# An antibody Fv against a glutaredoxin-related protein

The target is a glutaredoxin-related protein from Amygdalobacter, or possibly one domain of it. All structures and outcomes here are computed predictions, untested by experiment.

Target sequence: MIKVYGMPTCPDCVFVDEQIKDNANFQIIDIGANVRNLREFLSLRDKLEAFLEAKKAGSIGIPCFMLEDGTVSLNPAVVGLKQRTEADVIKGQACSLDGTGC

Starting design: VH: EVQLVESGGGLVQPGGSLRLSCAASGYTFDSHNIHWVRQAPGKGLEWVGMIMIVLDDKRFNPNFKDRFTISADTSKNTAYLQMNSLRAEDTAVYYCATMNISDPGRVYWGQGTLVTVSS VL: DIQMTQSPSSLSASVGDRVTITCKSSQSILDVVIGKNGLAWYQQKPGKAPKLLIYWASNLQSGVPSRFSGSGSGTDFTLTISSLQPEDFATYYCQQRQSKPYTFGQGTKVEIK

This is the structural model for those sequences.
Amino acid sequence: MIKVYGMPTCPDCVFVDEQIKDNANFQIIDIGANVRNLREFLSLRDKLEAFLEAKKAGSIGIPCFMLEDGTVSLNPAVVGLKQRTEADVIKGQACSLDGTGC
Amino acid sequence: EVQLVESGGGLVQPGGSLRLSCAASGYTFDSHNIHWVRQAPGKGLEWVGMIMIVLDDKRFNPNFKDRFTISADTSKNTAYLQMNSLRAEDTAVYYCATMNISDPGRVYWGQGTLVTVSS
Amino acid sequence: DIQMTQSPSSLSASVGDRVTITCKSSQSILDVVIGKNGLAWYQQKPGKAPKLLIYWASNLQSGVPSRFSGSGSGTDFTLTISSLQPEDFATYYCQQRQSKPYTFGQGTKVEIK
């Protein structure tokens, strides 16, 4: 089971969620749905090196993937998914200070 | 320089209990998982279990979960293996090993601590 | 439990030889979702803790000499040492991390001829 931390207002998260629709190998954890999910995500974000570049860019660091072995990555390719590109339809504002993903 | 130092090993009688410690330094304690692995004399390696410290998430080899528990104290940068109802076949060197949550190629091992279970 | 079987159990080789060690799992450890095999290789010298060489079947850990390489997928995996060095005489273990418990192979001892 791969955990995917994200929220519906994040364009990159929506792009990922569309790829994993009805896929039982992924568990979506909506960090906007309740404080417990947000706290769990922040525990990762505050401590892990995977978020260093996201923090520098002013990004939230979502979608975030936790693999079965406990590895965490922000790169959809690590879990076999495509990343949203600028050529894909832009949904709302960029989530980072440099105008890239969430 | 990452360092893991196990302690708490020694001679214990069958049915006894022992708590092993794994003291970590040289890295951010919460950014790694801690695994316990044992090696009986002249034998191979056996995975005991692990803790994802950042989430307090514990995973066990089913052969040990009723007798062994894993915990961590982030204020001391230390993980623990509590072993109960010890048997002669539990005699082994017990290692702790850390794995970086963001990079599974960053794995470090302690030197091990010997547990001897005999009458 | 996924059982990991290594071959050979031991081998003798000379400095400069190409050494190949195989590891076979009792069922596939390929994660078809992420396209990676949860397989690690470790080196252990007498009286010392194991040292990680390779993770995800073929990824070399930082600081490990390039003469070490890993290959394979599914159930069949290989560790190769392209030109054996004096410091490479040790016991080698594979470990699967795809399914709990994370089982090790029984080990392969590489000895000097």

Antibody residues are marked HC (heavy chain) or LC (light chain) and numbered sequentially along each chain. Unmarked residues are the target's.

At the start, HC Val54 and HC Leu55 of CDR-H2 rest against the helix carrying Leu44. In CDR-H3, HC Ile101 pairs backbone to backbone with strand residue Val72. HC Asp30 and HC Arg106 form salt bridges with Lys47 and Glu49, while LC Val33 and LC Ile34 of CDR-L1 cover Phe26 and Val78. Each variant is built on, and compared with, the best design so far, called the baseline.

## Around Glu49, Glu68 and Asp69

Q: How do aspartate in place of HC Ser31, serine in place of HC Arg59, and prolines in place of HC Ser102 and HC Arg106 rate together?

A: Harmful, by prediction, and no reliable pose emerges. The arginines formerly engaged Glu68 and Glu49, and HC Ser102 hydrogen-bonded to the backbone of Glu49 and Ala50. Prolines lack these polar groups and may also bend CDR-H3.

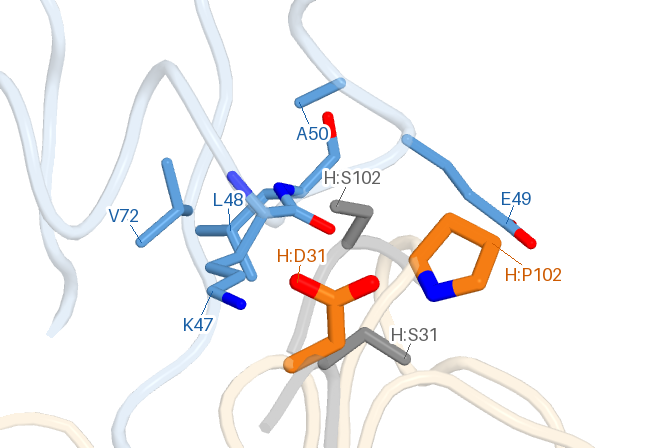
Proline at HC 102 and aspartate at HC 31, overlaid on the earlier pose near Glu49 and Ala50, with old side chains gray, new ones orange and target residues blue. These views use one predicted model apiece and draw its polar contacts as dashes; a bond that most other predictions lack is treated as absent in the text.

Q: Could valine in place of HC Ile101 and arginine in place of LC Gly38 boost binding?

A: Yes, predicted binding improves, and this becomes the baseline. Valine preserves the Val72 backbone bond and Leu48 packing, and adds Gly70. The arginine forms a salt bridge with Asp69, where glycine had no stable contact. HC Asn33 gains a bond to the Asp69 backbone, although HC Arg106 releases Glu49. The new charge pair plausibly helps, but neither mutation is tested alone.

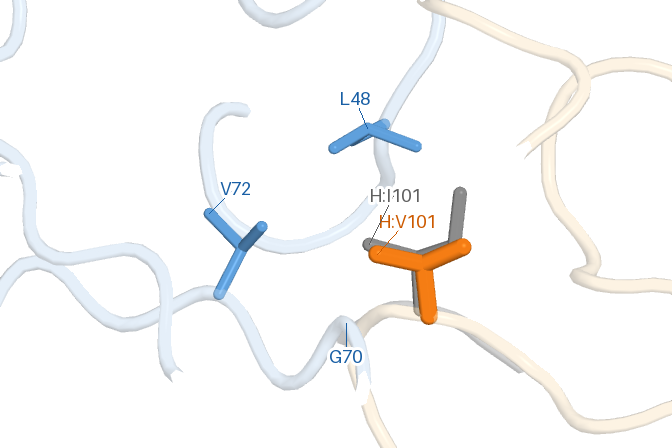
Valine at HC 101 beside Leu48, Gly70 and Val72.

Q: Would passing over aspartate in place of HC Ser31, with arginine in place of LC Lys100, mean missing a better binder?

A: Yes, predicted binding is far better, and both are carried forward. The serine only grazed Lys47 and Leu48, whereas aspartate packs against Glu49 and hydrogen-bonds to its backbone, despite their like charges. Unlike the lysine, arginine grips Glu68 by both side chain and backbone, probably helped by its broad guanidinium group. HC Ser102 now bonds to the Val72 backbone, while HC Asp30 loses its salt bridge. The same aspartate appeared in the first variant, so that setback may stem from its companions.

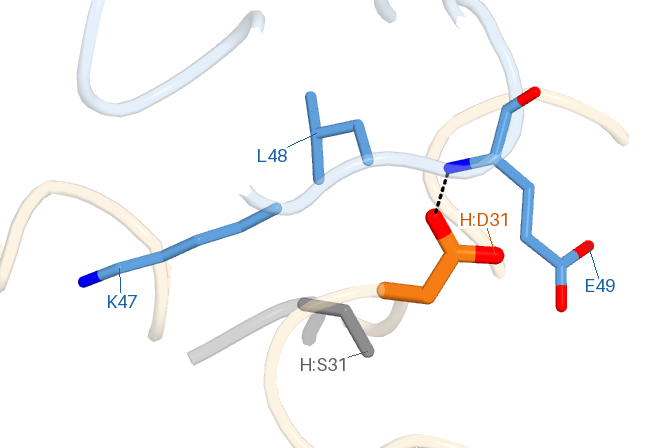
Aspartate at HC 31 beside Lys47, Leu48 and Glu49.

## CDR-H3 and the surrounding loops

Q: How is the bound state affected by tyrosine in place of HC Asn33, proline in place of HC Val101, arginine in place of HC Ser102 and leucine in place of LC Ile34?

A: It is predicted to be greatly destabilised, with no dependable pose. The original residues bonded to the Asp69 and Val72 backbones and covered Val78 and Val79. Proline has no backbone NH, so it may disrupt the pairing with Val72.

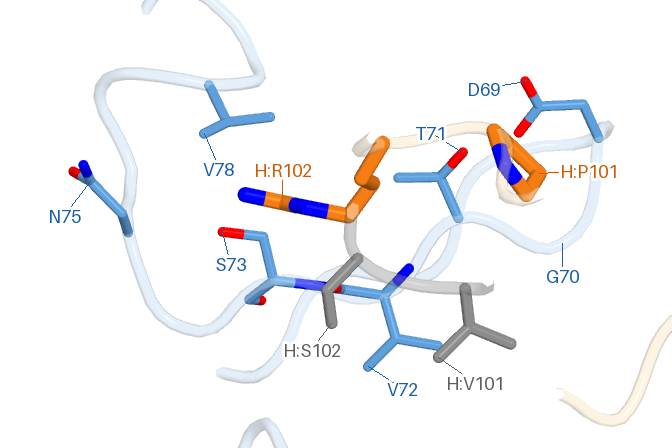
Arginine at HC 102 and proline at HC 101, overlaid on the earlier pose near Thr71 and Val72.

Q: How does a variant with valine in place of HC Thr28, proline in place of HC Met50, asparagine in place of HC Arg106 and alanine in place of LC Val33 compare with the baseline?

A: Its predicted affinity falls far short, and its placement is uncertain. The threonine and methionine made only glancing contacts, but HC Arg106 pairs with Glu49 again in this baseline, and LC Val33 lies against Ile2, Asn25, Phe26 and Val79. Alanine probably underfills that patch, and proline may distort the antibody's strand.

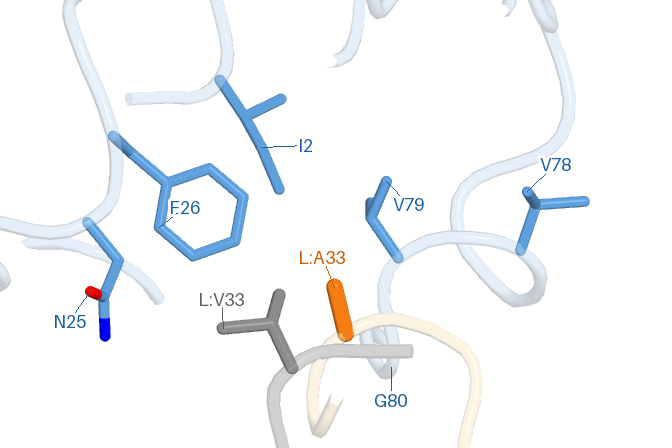
Alanine at LC 33, overlaid on the earlier pose near Ile2, Phe26 and Val79.

Q: How would you rate asparagines in place of HC Met52, HC Arg59 and HC Arg106, with glutamine in place of HC Ser102?

A: Very harmful, most likely, and the model finds no convincing pose. The methionine covered Gly70, the serine bonded to Val72, and the arginines lay by Glu68 and Glu49. Removing positive charge probably suits this acidic surface poorly.

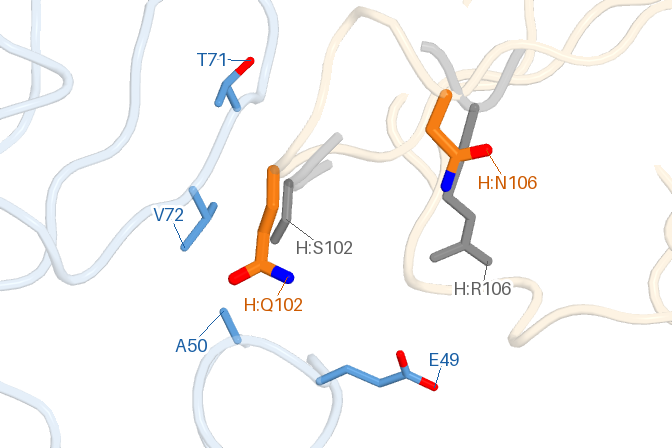
Glutamine at HC 102 and asparagine at HC 106, with Glu49, Ala50 and Val72.

Q: Might leucine in place of HC Asp30, glutamine in place of HC Asp31, and serines in place of HC Asn100 and LC Asn59 strengthen binding?

A: No, predicted binding drops sharply. Glutamine keeps the Glu49 backbone bond, but leucine only skims Lys47, where aspartate packed. HC Ser100 gains a bond to Thr71, and LC 59 stays out of contact. HC Val101 shifts toward Leu67 and Asp69, and both it and HC Ser102 release Val72, which may be the real cost.

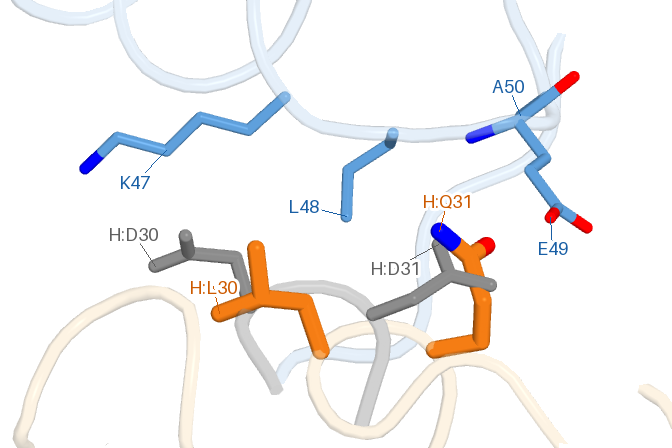
Glutamine at HC 31 and leucine at HC 30 beside Lys47, Leu48 and Glu49.

Q: Would skipping arginine in place of HC Met50 and aspartate in place of HC Ser102 sacrifice a better binder?

A: No, binding is expected to decline steeply, and no pose is trustworthy. The methionine merely brushed Asp69, and arginine may not fit there despite its complementary charge. Aspartate replaces the serine bonded to Val72 and could be repelled by Glu49.

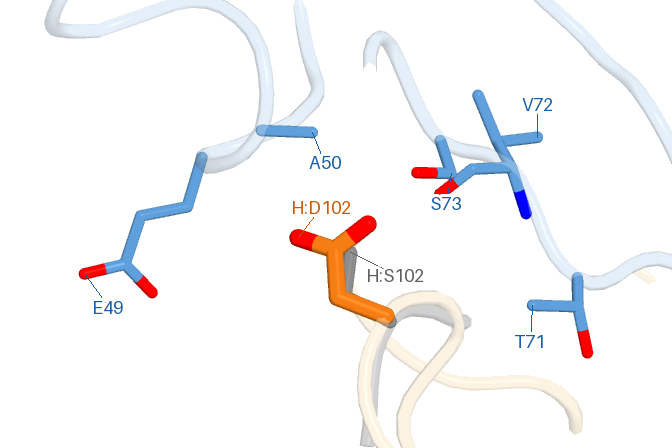
Aspartate at HC 102 with Glu49, Thr71 and Val72.

Q: What do isoleucine in place of HC Asp31 and tryptophan in place of LC Tyr102 do to the bound state?

A: They strongly destabilise it in the model. Tryptophan packs against Asp69, which tyrosine hardly reached, but isoleucine has no polar group and loses the hold on Glu49. HC Val101 also leaves Leu48 and Val72. The added packing apparently cannot replace those hydrogen bonds.

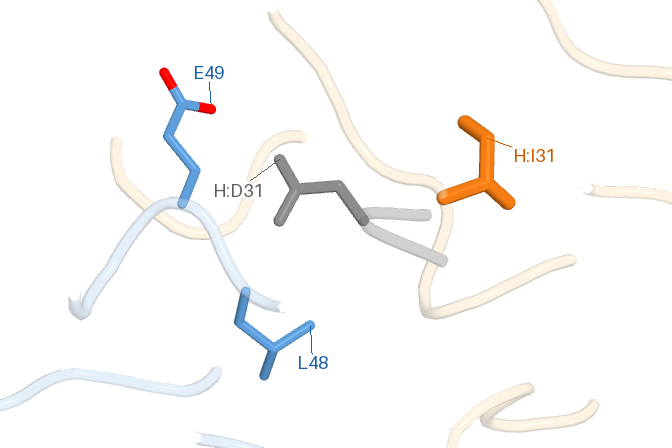
Isoleucine at HC 31 with Leu48 and Glu49.

## CDR-H2 and the Leu44 helix

Q: Against the baseline, how do phenylalanine in place of HC Val54, arginine in place of HC Ser102, methionine in place of LC Ile34 and phenylalanine in place of LC Tyr102 fare?

A: Computed affinity is much lower, with no credible pose. HC Val54 nestled against Leu44, Lys47 and Leu48, where a ring may be too bulky. The other mutations alter residues touching Val72, Val78 and Asp69, so the cause is unresolved.

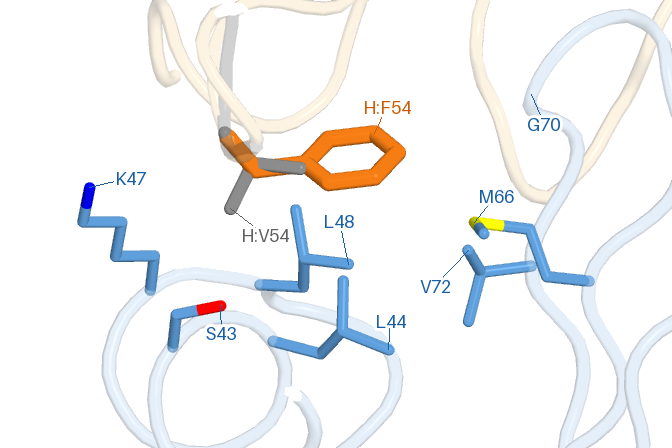
Phenylalanine at HC 54 with Leu44, Lys47 and Leu48.

Q: What is the verdict on histidine in place of HC Leu55 and threonine in place of HC Val101?

A: Harmful to predicted binding. Histidine retains the leucine's contacts with Glu40, Leu44 and Met66, and adds hydrogen bonds to Ser43 and the Glu40 backbone. Threonine keeps the Val72 pairing but loses Leu48, and HC Ser102 releases Val72. Polar groups may cost more to bury here than their bonds repay.

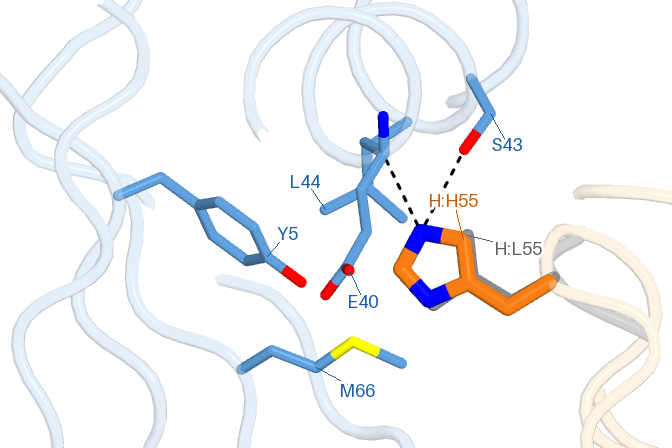
Histidine at HC 55 beside Glu40, Ser43, Leu44 and Met66.

Q: Could glutamates in place of HC Asp31 and HC Leu55, leucine in place of LC Arg100 and tryptophan in place of LC Tyr102 improve binding?

A: No, predicted binding is far weaker, and the pose is unresolved. Leucine cannot replace the salt bridge to Glu68, and glutamate at HC 55 would bring charge against nonpolar Leu44 and Met66. The longer acid at HC 31 may also suit Glu49 less well.

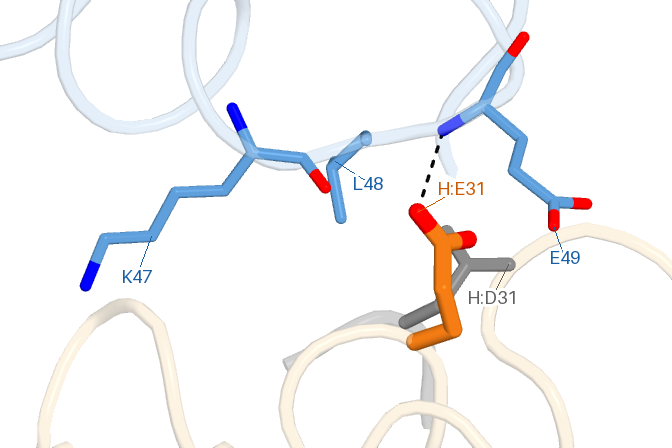
Glutamate at HC 31 with Lys47, Leu48 and Glu49.

Q: Is a better binder missed by leaving out threonine in place of HC Val54 and proline in place of HC Ser102?

A: No, modelled binding falls a long way, without a reliable pose. Threonine resembles valine in shape but would put a hydroxyl near Leu44 and Leu48. Proline removes the serine that bonded to Val72 and constrains the loop. Either could be responsible.

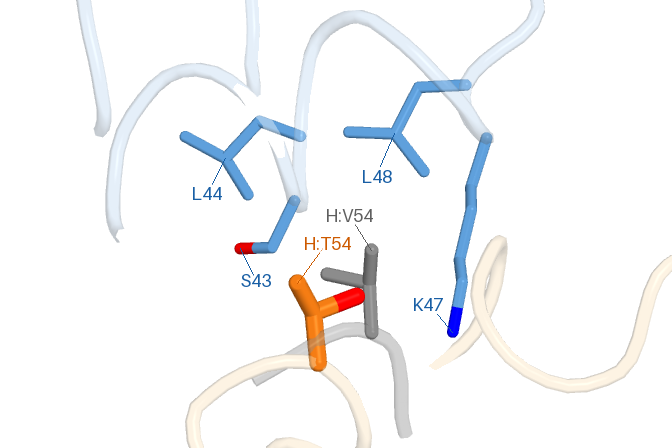
Threonine at HC 54 with Leu44, Lys47 and Leu48.

## CDR-H3 and CDR-L1

Q: How does the complex respond to proline in place of HC Lys58, serine in place of HC Asn100, glycine in place of HC Asp103 and serine in place of LC Val32?

A: It is predicted to be stabilised, and all four join the baseline. None of the old residues held the target, and of the new ones only glycine grazes Thr71. HC Ser102 even releases Val72, and LC Ile34 leaves Val79. The contacts do not explain the gain, though loop shape or removing an acid near an acidic surface might.

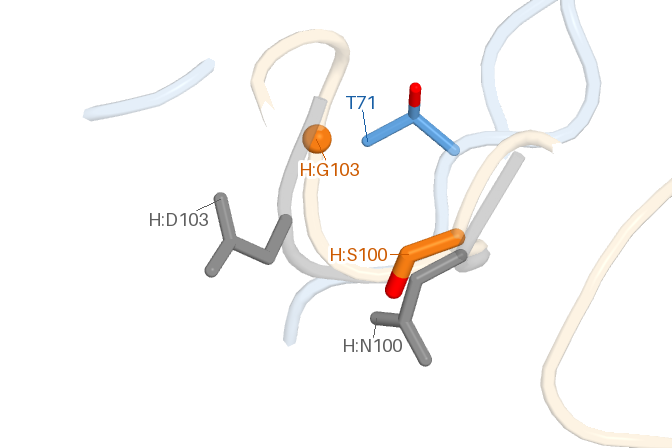
Glycine at HC 103 and serine at HC 100 with Thr71.

Q: How does the baseline compare with a variant carrying threonine in place of HC Val54, glycine in place of HC Leu55, and tyrosines in place of HC Val101 and LC Arg38?

A: The variant trails far behind in predicted affinity and has no convincing pose. It strips nonpolar bulk from the Leu44 helix, removes the charge paired with Asp69, and may crowd the pairing with Val72.

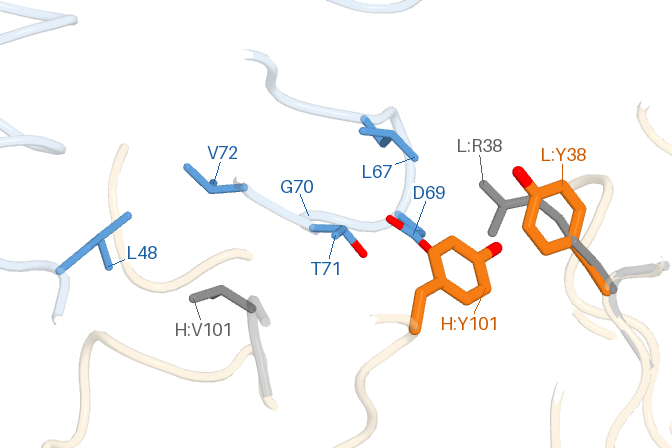
Tyrosines at HC 101 and LC 38, overlaid on the earlier pose near Asp69 and Val72.

## What this target wants

The best design carries HC Asp31, HC Pro58, HC Ser100, HC Val101, HC Gly103, LC Ser32, LC Arg38 and LC Arg100. It is predicted to bind far better than the start, with a confidently modelled interface.

Final design: VH: EVQLVESGGGLVQPGGSLRLSCAASGYTFDDHNIHWVRQAPGKGLEWVGMIMIVLDDPRFNPNFKDRFTISADTSKNTAYLQMNSLRAEDTAVYYCATMSVSGPGRVYWGQGTLVTVSS VL: DIQMTQSPSSLSASVGDRVTITCKSSQSILDSVIGKNRLAWYQQKPGKAPKLLIYWASNLQSGVPSRFSGSGSGTDFTLTISSLQPEDFATYYCQQRQSRPYTFGQGTKVEIK

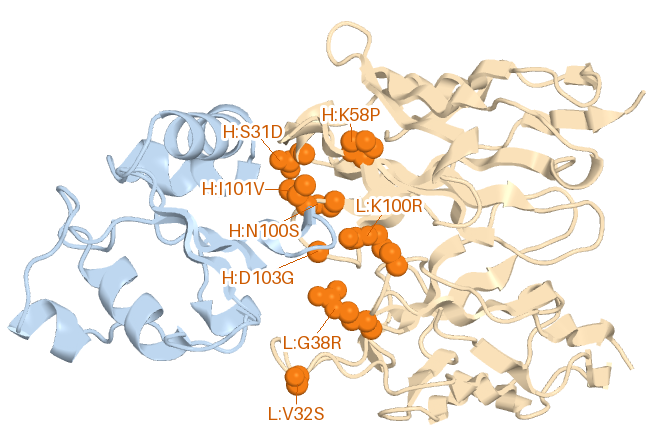
The final complex, with the target pale blue, the binder pale orange and side chains that differ from the start as orange spheres.

The predictions favor arginines at LC 38 and LC 100, facing Asp69 and Glu68. They favor aliphatic side chains at HC 54 and HC 55 against Leu44, Leu48 and Met66, and at LC 33 against Ile2, Phe26 and Val79. Backbone recognition also features: compact HC Val101 pairs with Val72, while the short polar side chains of HC Asp31 and HC Asn33 bond to Glu49 and Asp69.

They disfavor polar replacements against the helix, changes that pull CDR-H3 off Val72, and proline, bulk or charge at HC 102. Every mutation comes in company, so these preferences are inferred from combinations.